The target is a DUF3194 domain-containing protein from the TACK group of archaea, and the sequence shown may be a single domain of it. The site combines one face of a helix with a neighbouring strand and loop. The binder is a 120-residue nanobody.

Target sequence: MPNVEEMLKKVQEATINYLMGLVQPKELIDACVSLSFEDGVLNVEVEVSLHETSLKKPTEIAKKVAQYALDLFDNIWREGLERGSLNKDGKKGQENSHNQPPEQ

Starting nanobody: QVQLQESGGGLVQPGGSLRLSCAASGSIADFNTMGWYRQDPGKGRELVALISRRGSTYYAGSVKGRFTISRDNAKNTVYLEMSSLKPEDTAVYYCNAERYPSPGDWSEFWGQGTQVTVSS

A model of the two together, with the target as the first chain:
């Protein structure tokens, strides 16, 4: 069962894979996706640097990547709350003391 | 069909603060993301901040630490609290909302904009 740190790692990995689908390897100088979670608030940081020869705009890529991360986190978070595996602080909640395995 | 209306723009000195409001004519709970963009004359719109349905946020690097986006679902309003304003923040600020409940089903809504001018 994932906690907030596992959720953030999954979201970061998926978000980086999504970003890599938006650019060609030759045009990418650097990409960084950073996620932090404090007091019930997720903060997303996206940095994209492209070669000057690229016709793509780093800011539009950053927007798409940020929206992807926000959506994915919200969906995983909602699913965690609905199953009772998270409380509203993002910590793993005690769903059942009788060892019922999750269906995943 | 949903209308967005910005307010709160104005003239402010460098270092000053403003609070922008974006009131929606209907529920904002169904939008996947809402955000603020800004635009200089003759340039494309620049993303400033995003907020998800559940309150997760993104900020452009140029405004991080100075701007705060928030939402109030009961009032169907999204806010942008701007502090430590710089002349470079001068722009028309637009509220945006996007709804995409399924693949291929995408809607986008824009407000009319509110002018923010930072000048001594």
């Amino acid at each position: 069962m994932p906690n907030v740190e596992e959720m953030l790692k999954k979201v970061q990995e998926a978000t980086i894979n999504y970003l890599m689908g938006l650019v060609q390897p030759k045009e990418l100088i650097d990409a960084c996706v950073s996620l932090s979670f404090e007091d019930g608030v997720l903060n997303v940081e996206v940095e994209v640097s492209l070669h000057e020869t690229s016709l793509k705009k780093p800011t539009e890529i950053a927007k798409k990547v940020a929206q992807y991360a926000l959506d994915l986190f919200d969906n995983i978070w909602r699913e965690g709350l609905e199953r009772g595996s998270l409380n509203k602080d993002g910590k793993k909640g005690q769903e059942n003391s009788h060892n019922q395995p999750p269906e995943q | 069909q949903v209308q967005l209306q910005e307010s709160g723009g104005g003239l402010v000195q460098p270092g000053g603060s403003l609070r922008l409001s974006c009131a929606a004519s209907g529920s904002i709970a169904d939008f996947n993301t809402m955000g603020w963009y800004r635009q200089d004359p003759g340039k494309g719109r620049e993303l400033v901040a995003l907020i998800s349905r559940r309150g997760s946020t993104y900020y452009a690097g140029s405004v991080k630490g100075r701007f705060t986006i928030s939402r109030d679902n009961a009032k169907n309003t999204v806010y942008l609290e701007m502090s430590s304003l710089k002349p470079e923040d001068t722009a028309v600020y637009y509220c945006n909302a996007e709804r995409y409940p399924s693949p291929g089903d995408w809607s986008e809504f824009w407000g009319q904009g509110t002018q923010v001018t930072v000048s001594s």

Residues are numbered sequentially along each chain, without an antibody numbering scheme. All structures and outcomes here are computed, so every verdict on binding is a prediction with no measurement behind it.

## Candidate 1: S56T

Q: The binder's S56, in CDR2, rests against the target's L42. Is S56T predicted to favour or disfavour binding?

A: It strongly disfavours predicted binding, and no reliable complex emerges. Threonine keeps the hydroxyl but branches right beside the backbone, a shape that may fit poorly against L42.

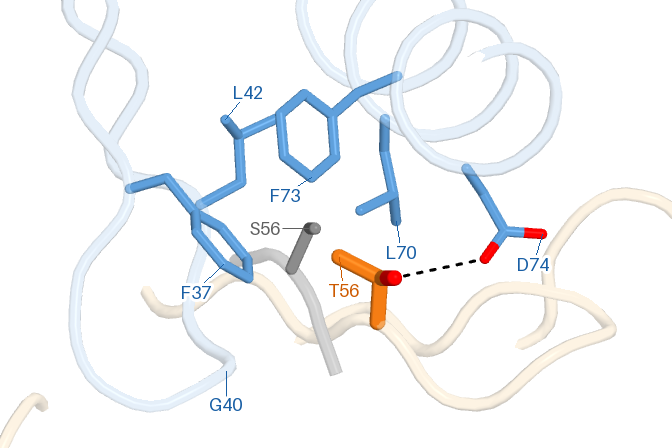
S56T near the target's L42, F73 and D74, with the old side chain in gray, the new one in orange and target residues in blue. Throughout, dashed lines are the polar contacts of just the one model drawn; the text counts only contacts that most of the models share.

## Candidate 2: S52T

Q: The binder's S52, also in CDR2, hydrogen-bonds to D74 on the target's helix. How does S52T stack up against the best design so far in predicted binding?

A: Far behind it, with no dependable pose. Threonine can make the same kind of bond, so its extra methyl group may crowd the site or turn the hydroxyl away.

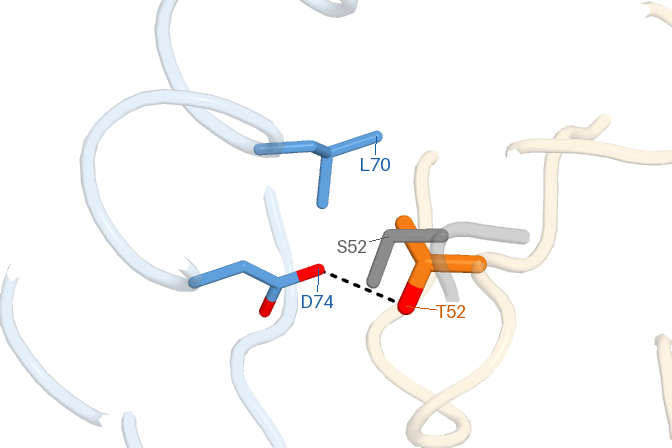
S52T beside the target's L70 and D74.

## Candidate 3: E98Q

Q: In CDR3, the binder's E98 forms a salt bridge with the target's K63 and a hydrogen bond to its Q67. Should E98Q go into an affinity-maturation round?

A: No; it is predicted to undermine binding severely, and the variant cannot be placed with confidence. Glutamine is nearly the same size but neutral, which suggests that the charge pairing with K63 matters.

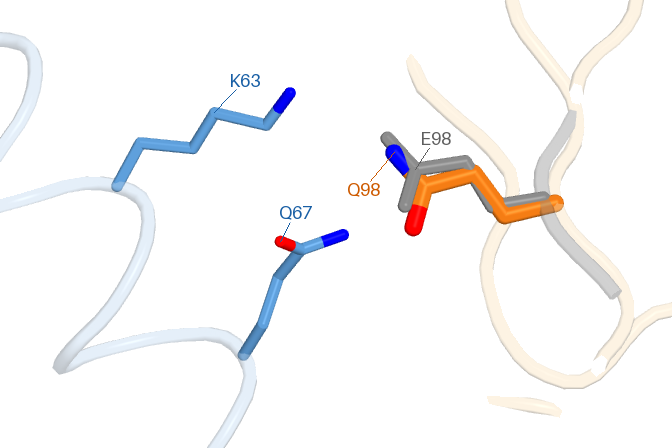
E98Q laid onto the earlier design's pose, with the target's K63 and Q67.

## Candidate 4: L50V

Q: The binder's L50, in CDR2, lies against the target's L70. Is L50V expected to be neutral for binding?

A: No, it is predicted to be highly detrimental, leaving the pose uncertain. Valine is hydrophobic too, but shorter, and probably cannot fill the space beside L70.

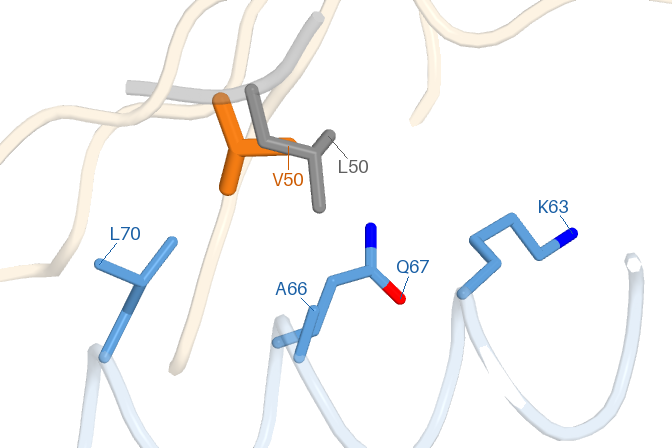
L50V with the target's A66, Q67 and L70.

## Candidate 5: S52K

Q: S52K puts lysine in place of the binder serine that hydrogen-bonds to the target's D74. True or false: predicted binding changes very little.

A: False; it deteriorates sharply, and no convincing complex forms in the model. Lysine could in principle pair with aspartate, but it is probably too long for a spot that serine already spans.

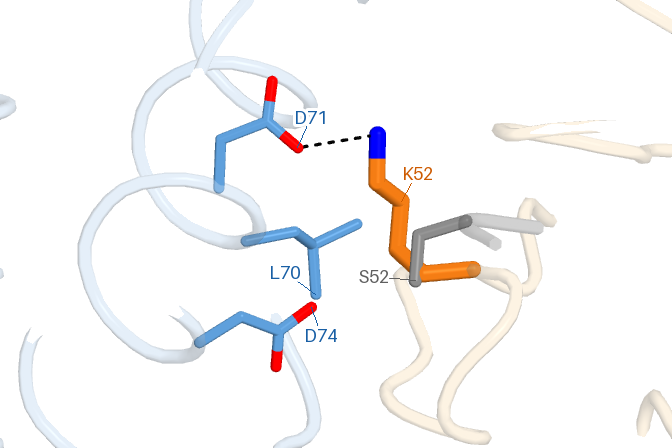
S52K among the target's L70, D71 and D74.

## Candidate 6: T33N

Q: The binder's T33, in CDR1, hydrogen-bonds to the target's Q67. Does T33N favour or disfavour binding in the model?

A: It disfavours it heavily, and the binder's placement becomes unreliable. Asparagine holds its polar atoms farther out than threonine does, so it may miss the geometry that Q67 requires.

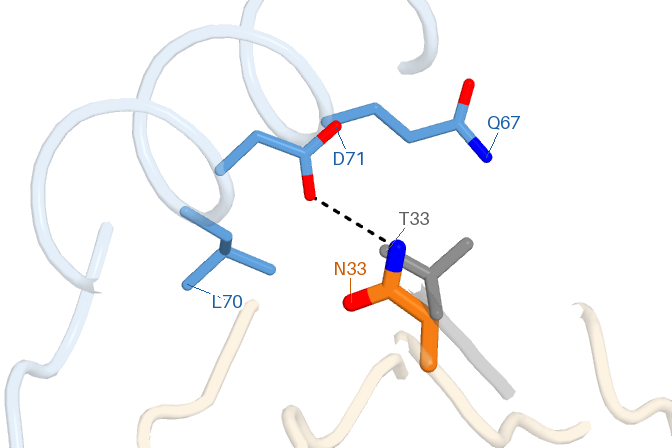
T33N facing the target's Q67, L70 and D71.

## Candidate 7: S52N

Q: S52N replaces the binder's hydroxyl partner for the target's D74 with an amide. Where does its predicted binding stand against the best design so far?

A: Behind it. N52 only grazes the target's L70 and D74, and the hydrogen bond is gone. Together with the threonine and lysine results, this suggests a position fitted closely to serine.

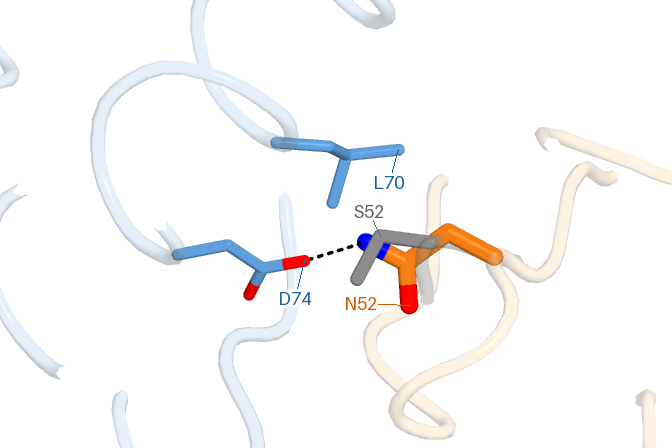
S52N next to the target's L70 and D74.

## Candidate 8: T57L

Q: The binder's T57, in CDR2, pairs backbone to backbone with the target's L42 and V44 and hydrogen-bonds to its N43. Does T57L belong in an affinity-maturation round?

A: No; it is predicted to weaken binding. L57 keeps the backbone pairing and leans on the target's V41, but loses the bond to N43. The new hydrophobic contact apparently does not repay the lost polar one.

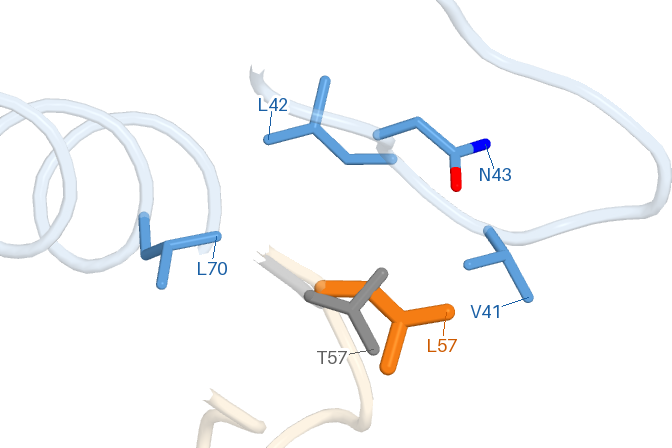
T57L along the target's V41, L42 and N43.

## Candidate 9: T57N

Q: T57N alters the same binder threonine, with its bonds to the target's L42, V44 and N43. Is the substitution neutral for predicted binding?

A: No, it is beneficial, and this becomes the best design so far. N57 retains both the backbone pairing and the bond to N43. Elsewhere, the binder's R53 comes near the target's R78, a like charge. These contacts do not explain the gain, though the amide may meet N43 at a better angle.

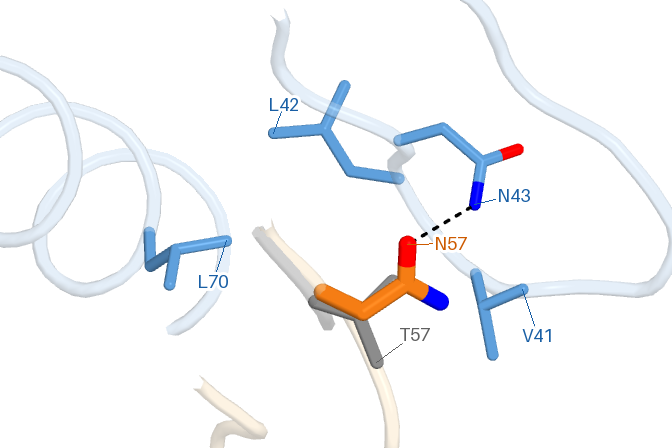
T57N beside the target's V41, L42 and N43.

## Candidate 10: R53T

Q: With T57N carried forward, the binder's R53 in CDR2 sits close to the target's positively charged R78. True or false: R53T makes little difference to predicted binding.

A: False; it deteriorates. T53 has no lasting contact with the target, while the binder's Y58 gains one with the target's E45. Removing a like charge would normally help, so the contacts leave this result unexplained.

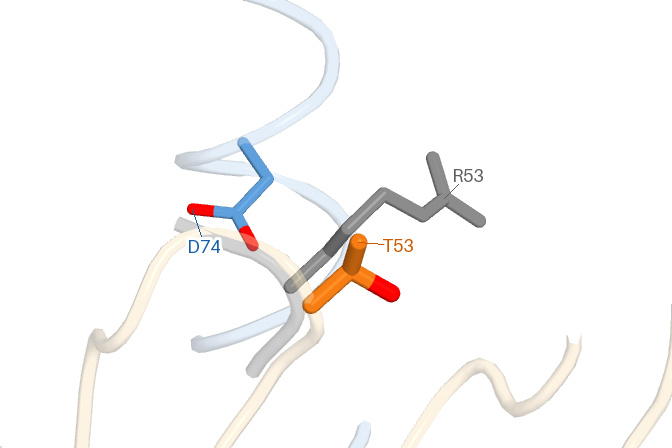
R53T with the target's D74.

## Candidate 11: Y58F

Q: The binder's Y58, in CDR2, nestles against the target's V44, V46 and A66. Is Y58F expected to favour or disfavour binding?

A: It disfavours predicted binding. F58 touches the same hydrophobic residues, and the binder's R53 is no longer near the target's R78. The tyrosine hydroxyl seems to contribute something, although no contact shows what.

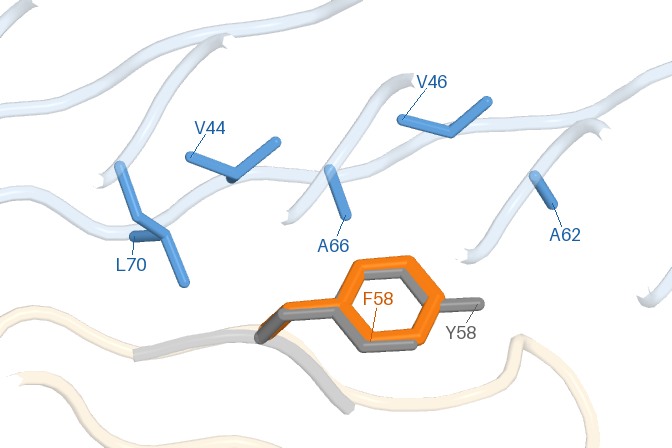
Y58F against the target's V44, V46 and A66.

## Candidate 12: G55W

Q: The binder's G55, in CDR2, only brushes the target's V41. How does G55W compare with the best design so far in modelled binding?

A: It falls far behind, without a trustworthy pose. Glycine allows tight turns and takes up almost no room, so tryptophan may distort the loop or collide with the target.

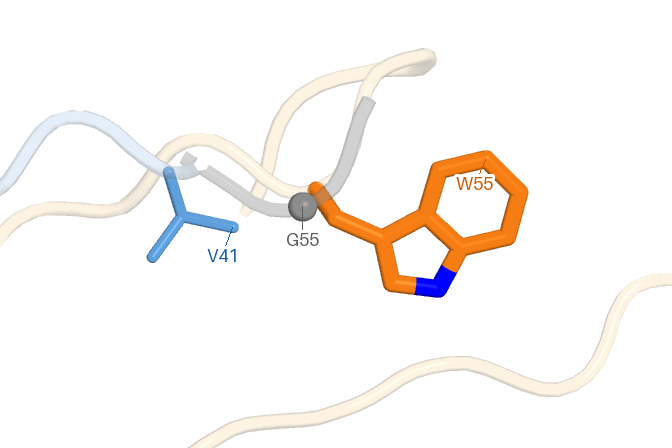
G55W near the target's V41.

## Candidate 13: Y58L

Q: Y58L puts leucine where the binder's tyrosine meets the target's V44, V46 and A66. Should it go forward for affinity maturation?

A: No; predicted binding suffers badly, and the model settles on no firm arrangement. Since phenylalanine costs less, this patch probably needs a broad aromatic ring more than hydrophobicity alone.

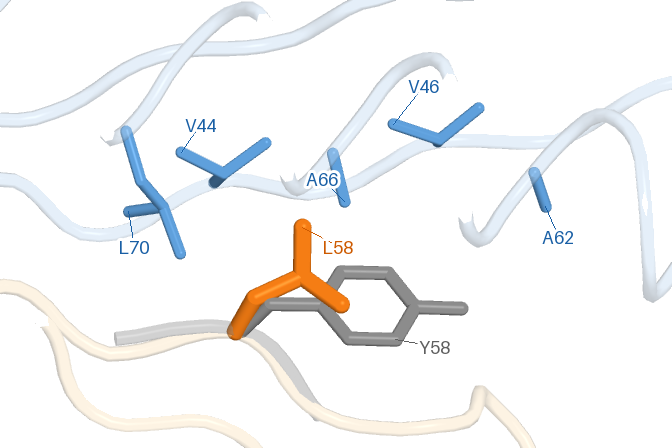
Y58L laid onto the earlier design's pose, with the target's V44, V46 and A66.

## Candidate 14: S56W

Q: In the best design so far, the binder's S56 touches the target's L42 and hydrogen-bonds to its backbone. Is S56W predicted to be neutral for binding?

A: No, it is strongly detrimental. W56 spreads over the target's F37, V41, L42, F73, D74 and W77, but the bond to the L42 backbone disappears. The target's D74 gains a salt bridge with the binder's R54 and loses its hydrogen bond with the binder's S52. The bulky ring seems to buy surface contact at the expense of well-placed polar bonds.

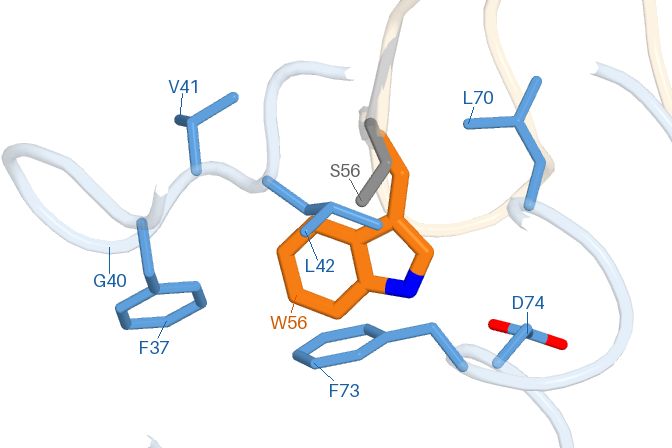
S56W among the target's F37, V41, L42, F73 and D74.

## Candidate 15: R54K

Q: The binder's R54, in CDR2, lies against the target's D74 and W77. True or false: R54K leaves predicted binding much the same.

A: False; it drops steeply, and the complex is no longer placed with confidence. Keeping the positive charge is evidently not enough. Lysine may lie against W77 less well than arginine's flat end does, though this is uncertain.

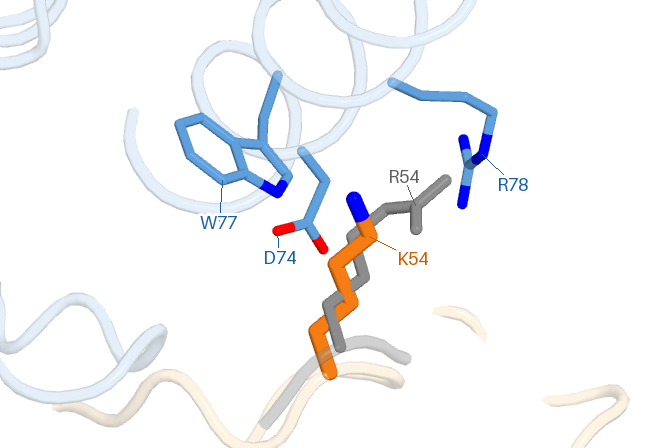
R54K with the target's D74, W77 and R78.

## Candidate 16: S56N

Q: S56N replaces the binder serine that contacts the target's L42 and bonds to its backbone. Does it favour or disfavour predicted binding?

A: It favours it, and S56N joins T57N in the best design so far. N56 keeps both interactions with L42, reaches the target's F73 and hydrogen-bonds to its D74. The binder's framework residue K64 also gains a hydrogen bond to the target's N43. The amide appears able to link strand and helix without threonine's early branch or tryptophan's bulk.

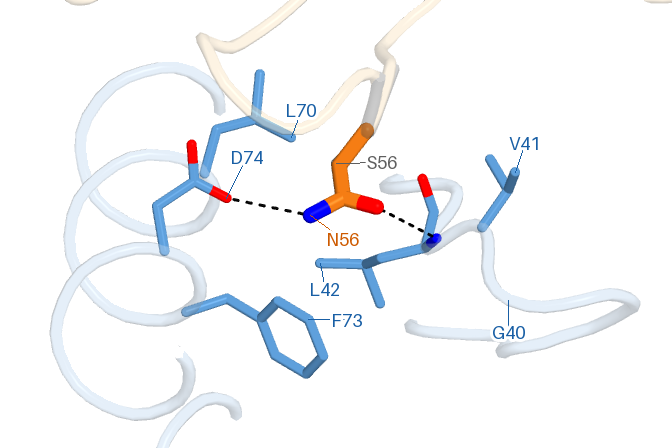
S56N between the target's L42, F73 and D74.

## Candidate 17: N57E

Q: The binder's N57 pairs with the backbone of the target's L42 and V44 and hydrogen-bonds to its N43. How does N57E stack up against the best design so far in predicted binding?

A: Far behind it. E57 keeps the backbone pairing and touches the target's V41, but neither it nor the binder's K64 now bonds to N43. A new salt bridge between the binder's E108 and the target's K63 does not make up the difference. As with leucine, losing N43 is a likely cause, and the negative charge may add to the cost.

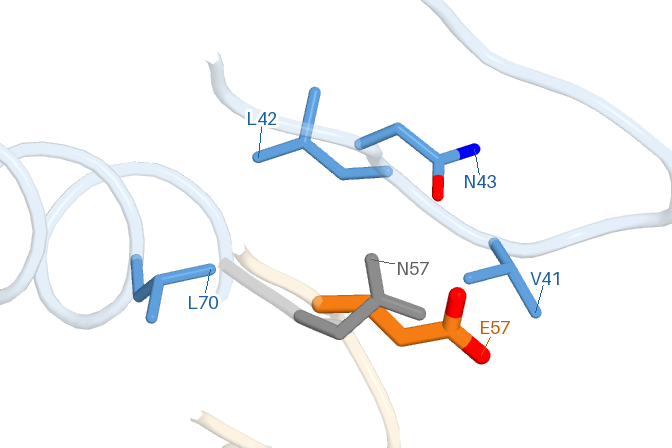
N57E along the target's V41, L42 and N43.

## Candidate 18: L50H

Q: L50H puts histidine where the binder's leucine meets the target's L70. Should it enter an affinity-maturation round?

A: No; it is predicted to damage binding greatly, and no credible pose is found. A polar ring probably suits this hydrophobic spot poorly. With valine also losing, both leucine's reach and its nonpolar character seem to count.

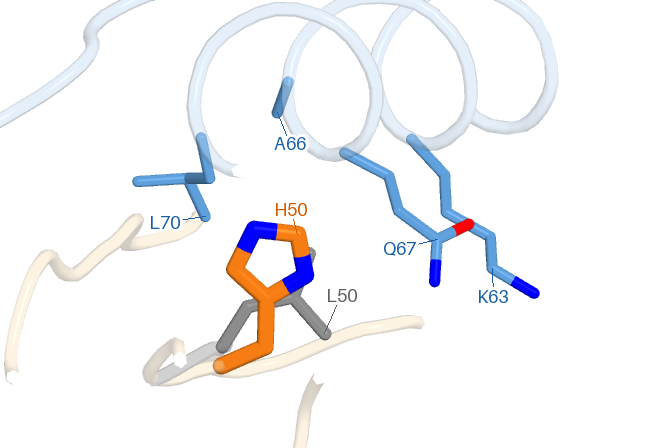
L50H laid onto the earlier design's pose, with the target's A66, Q67 and L70.

## Candidate 19: R54G

Q: In the best design so far, the binder's R54 rests on the target's W77. Is R54G a neutral change for predicted binding?

A: No, it is beneficial, and the substitution is kept. G54 hydrogen-bonds to the target's D74 through its backbone, while the binder's Y100 stops resting on the target's D71. Glycine's flexibility may let the loop turn its backbone toward D74. That would fit the lysine result, since lysine gives up arginine's shape without offering this freedom.

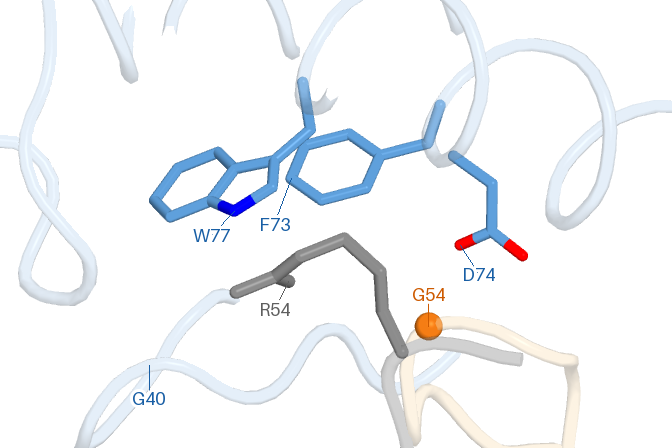
R54G near the target's F73, D74 and W77.

## The best design overall

The best design is R54G/S56N/N57 in CDR2 terms of its final residues, reached from the start by the substitutions R54G/S56N/T57N. Its predicted binding is far better than that of the starting nanobody, and its interface is modelled with confidence.

Final nanobody: QVQLQESGGGLVQPGGSLRLSCAASGSIADFNTMGWYRQDPGKGRELVALISRGGNNYYAGSVKGRFTISRDNAKNTVYLEMSSLKPEDTAVYYCNAERYPSPGDWSEFWGQGTQVTVSS

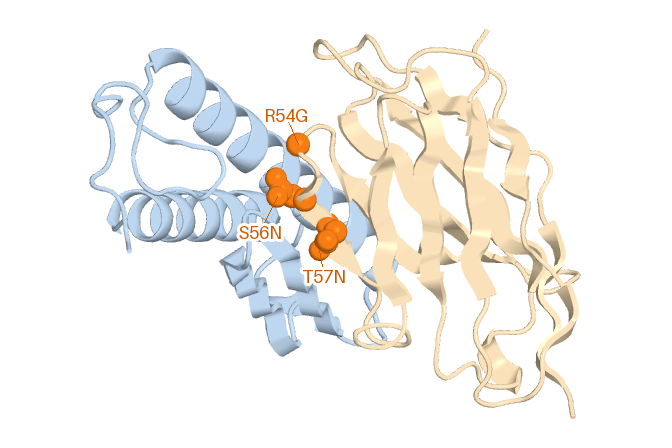
The whole final complex, with the target in pale blue, the binder in pale orange and the side chains that differ from the start as orange spheres.

## What this target wants

Along the target's strand, the predictions favour backbone pairing of binder position 57 with L42 and V44, plus a neutral polar side chain that bonds to N43. Asparagine does best among those tried. The binder's K64 supports this edge by bonding to the target's N43 and forming a salt bridge with its E45.

Around the target's D74, they favour compact hydrogen-bonding groups on the binder: serine at 52, a glycine backbone at 54 and asparagine at 56, which also reaches the target's L42 and F73. Elsewhere on the helix, they favour glutamate at binder position 98 for the target's K63 and Q67, threonine at 33 for Q67, and tyrosine at 58 over V46 and A66. Leucine remains preferred at binder position 50, although S52 supplies the contact with the target's L70 in the final model. The binder's N32 bonds to the target's D71, and its Y37 and L47 meet K63, but these positions are untested.

The predictions disfavour tryptophan at binder positions 55 and 56, larger replacements for S52, leucine or glutamate at 57, and loss of the charge at 98 or the ring at 58. They also prefer arginine to threonine at 53, despite the like charge nearby. Even conservative substitutions such as S56T, L50V and R54K carry large predicted costs, so exact shape appears to matter here as much as chemical class.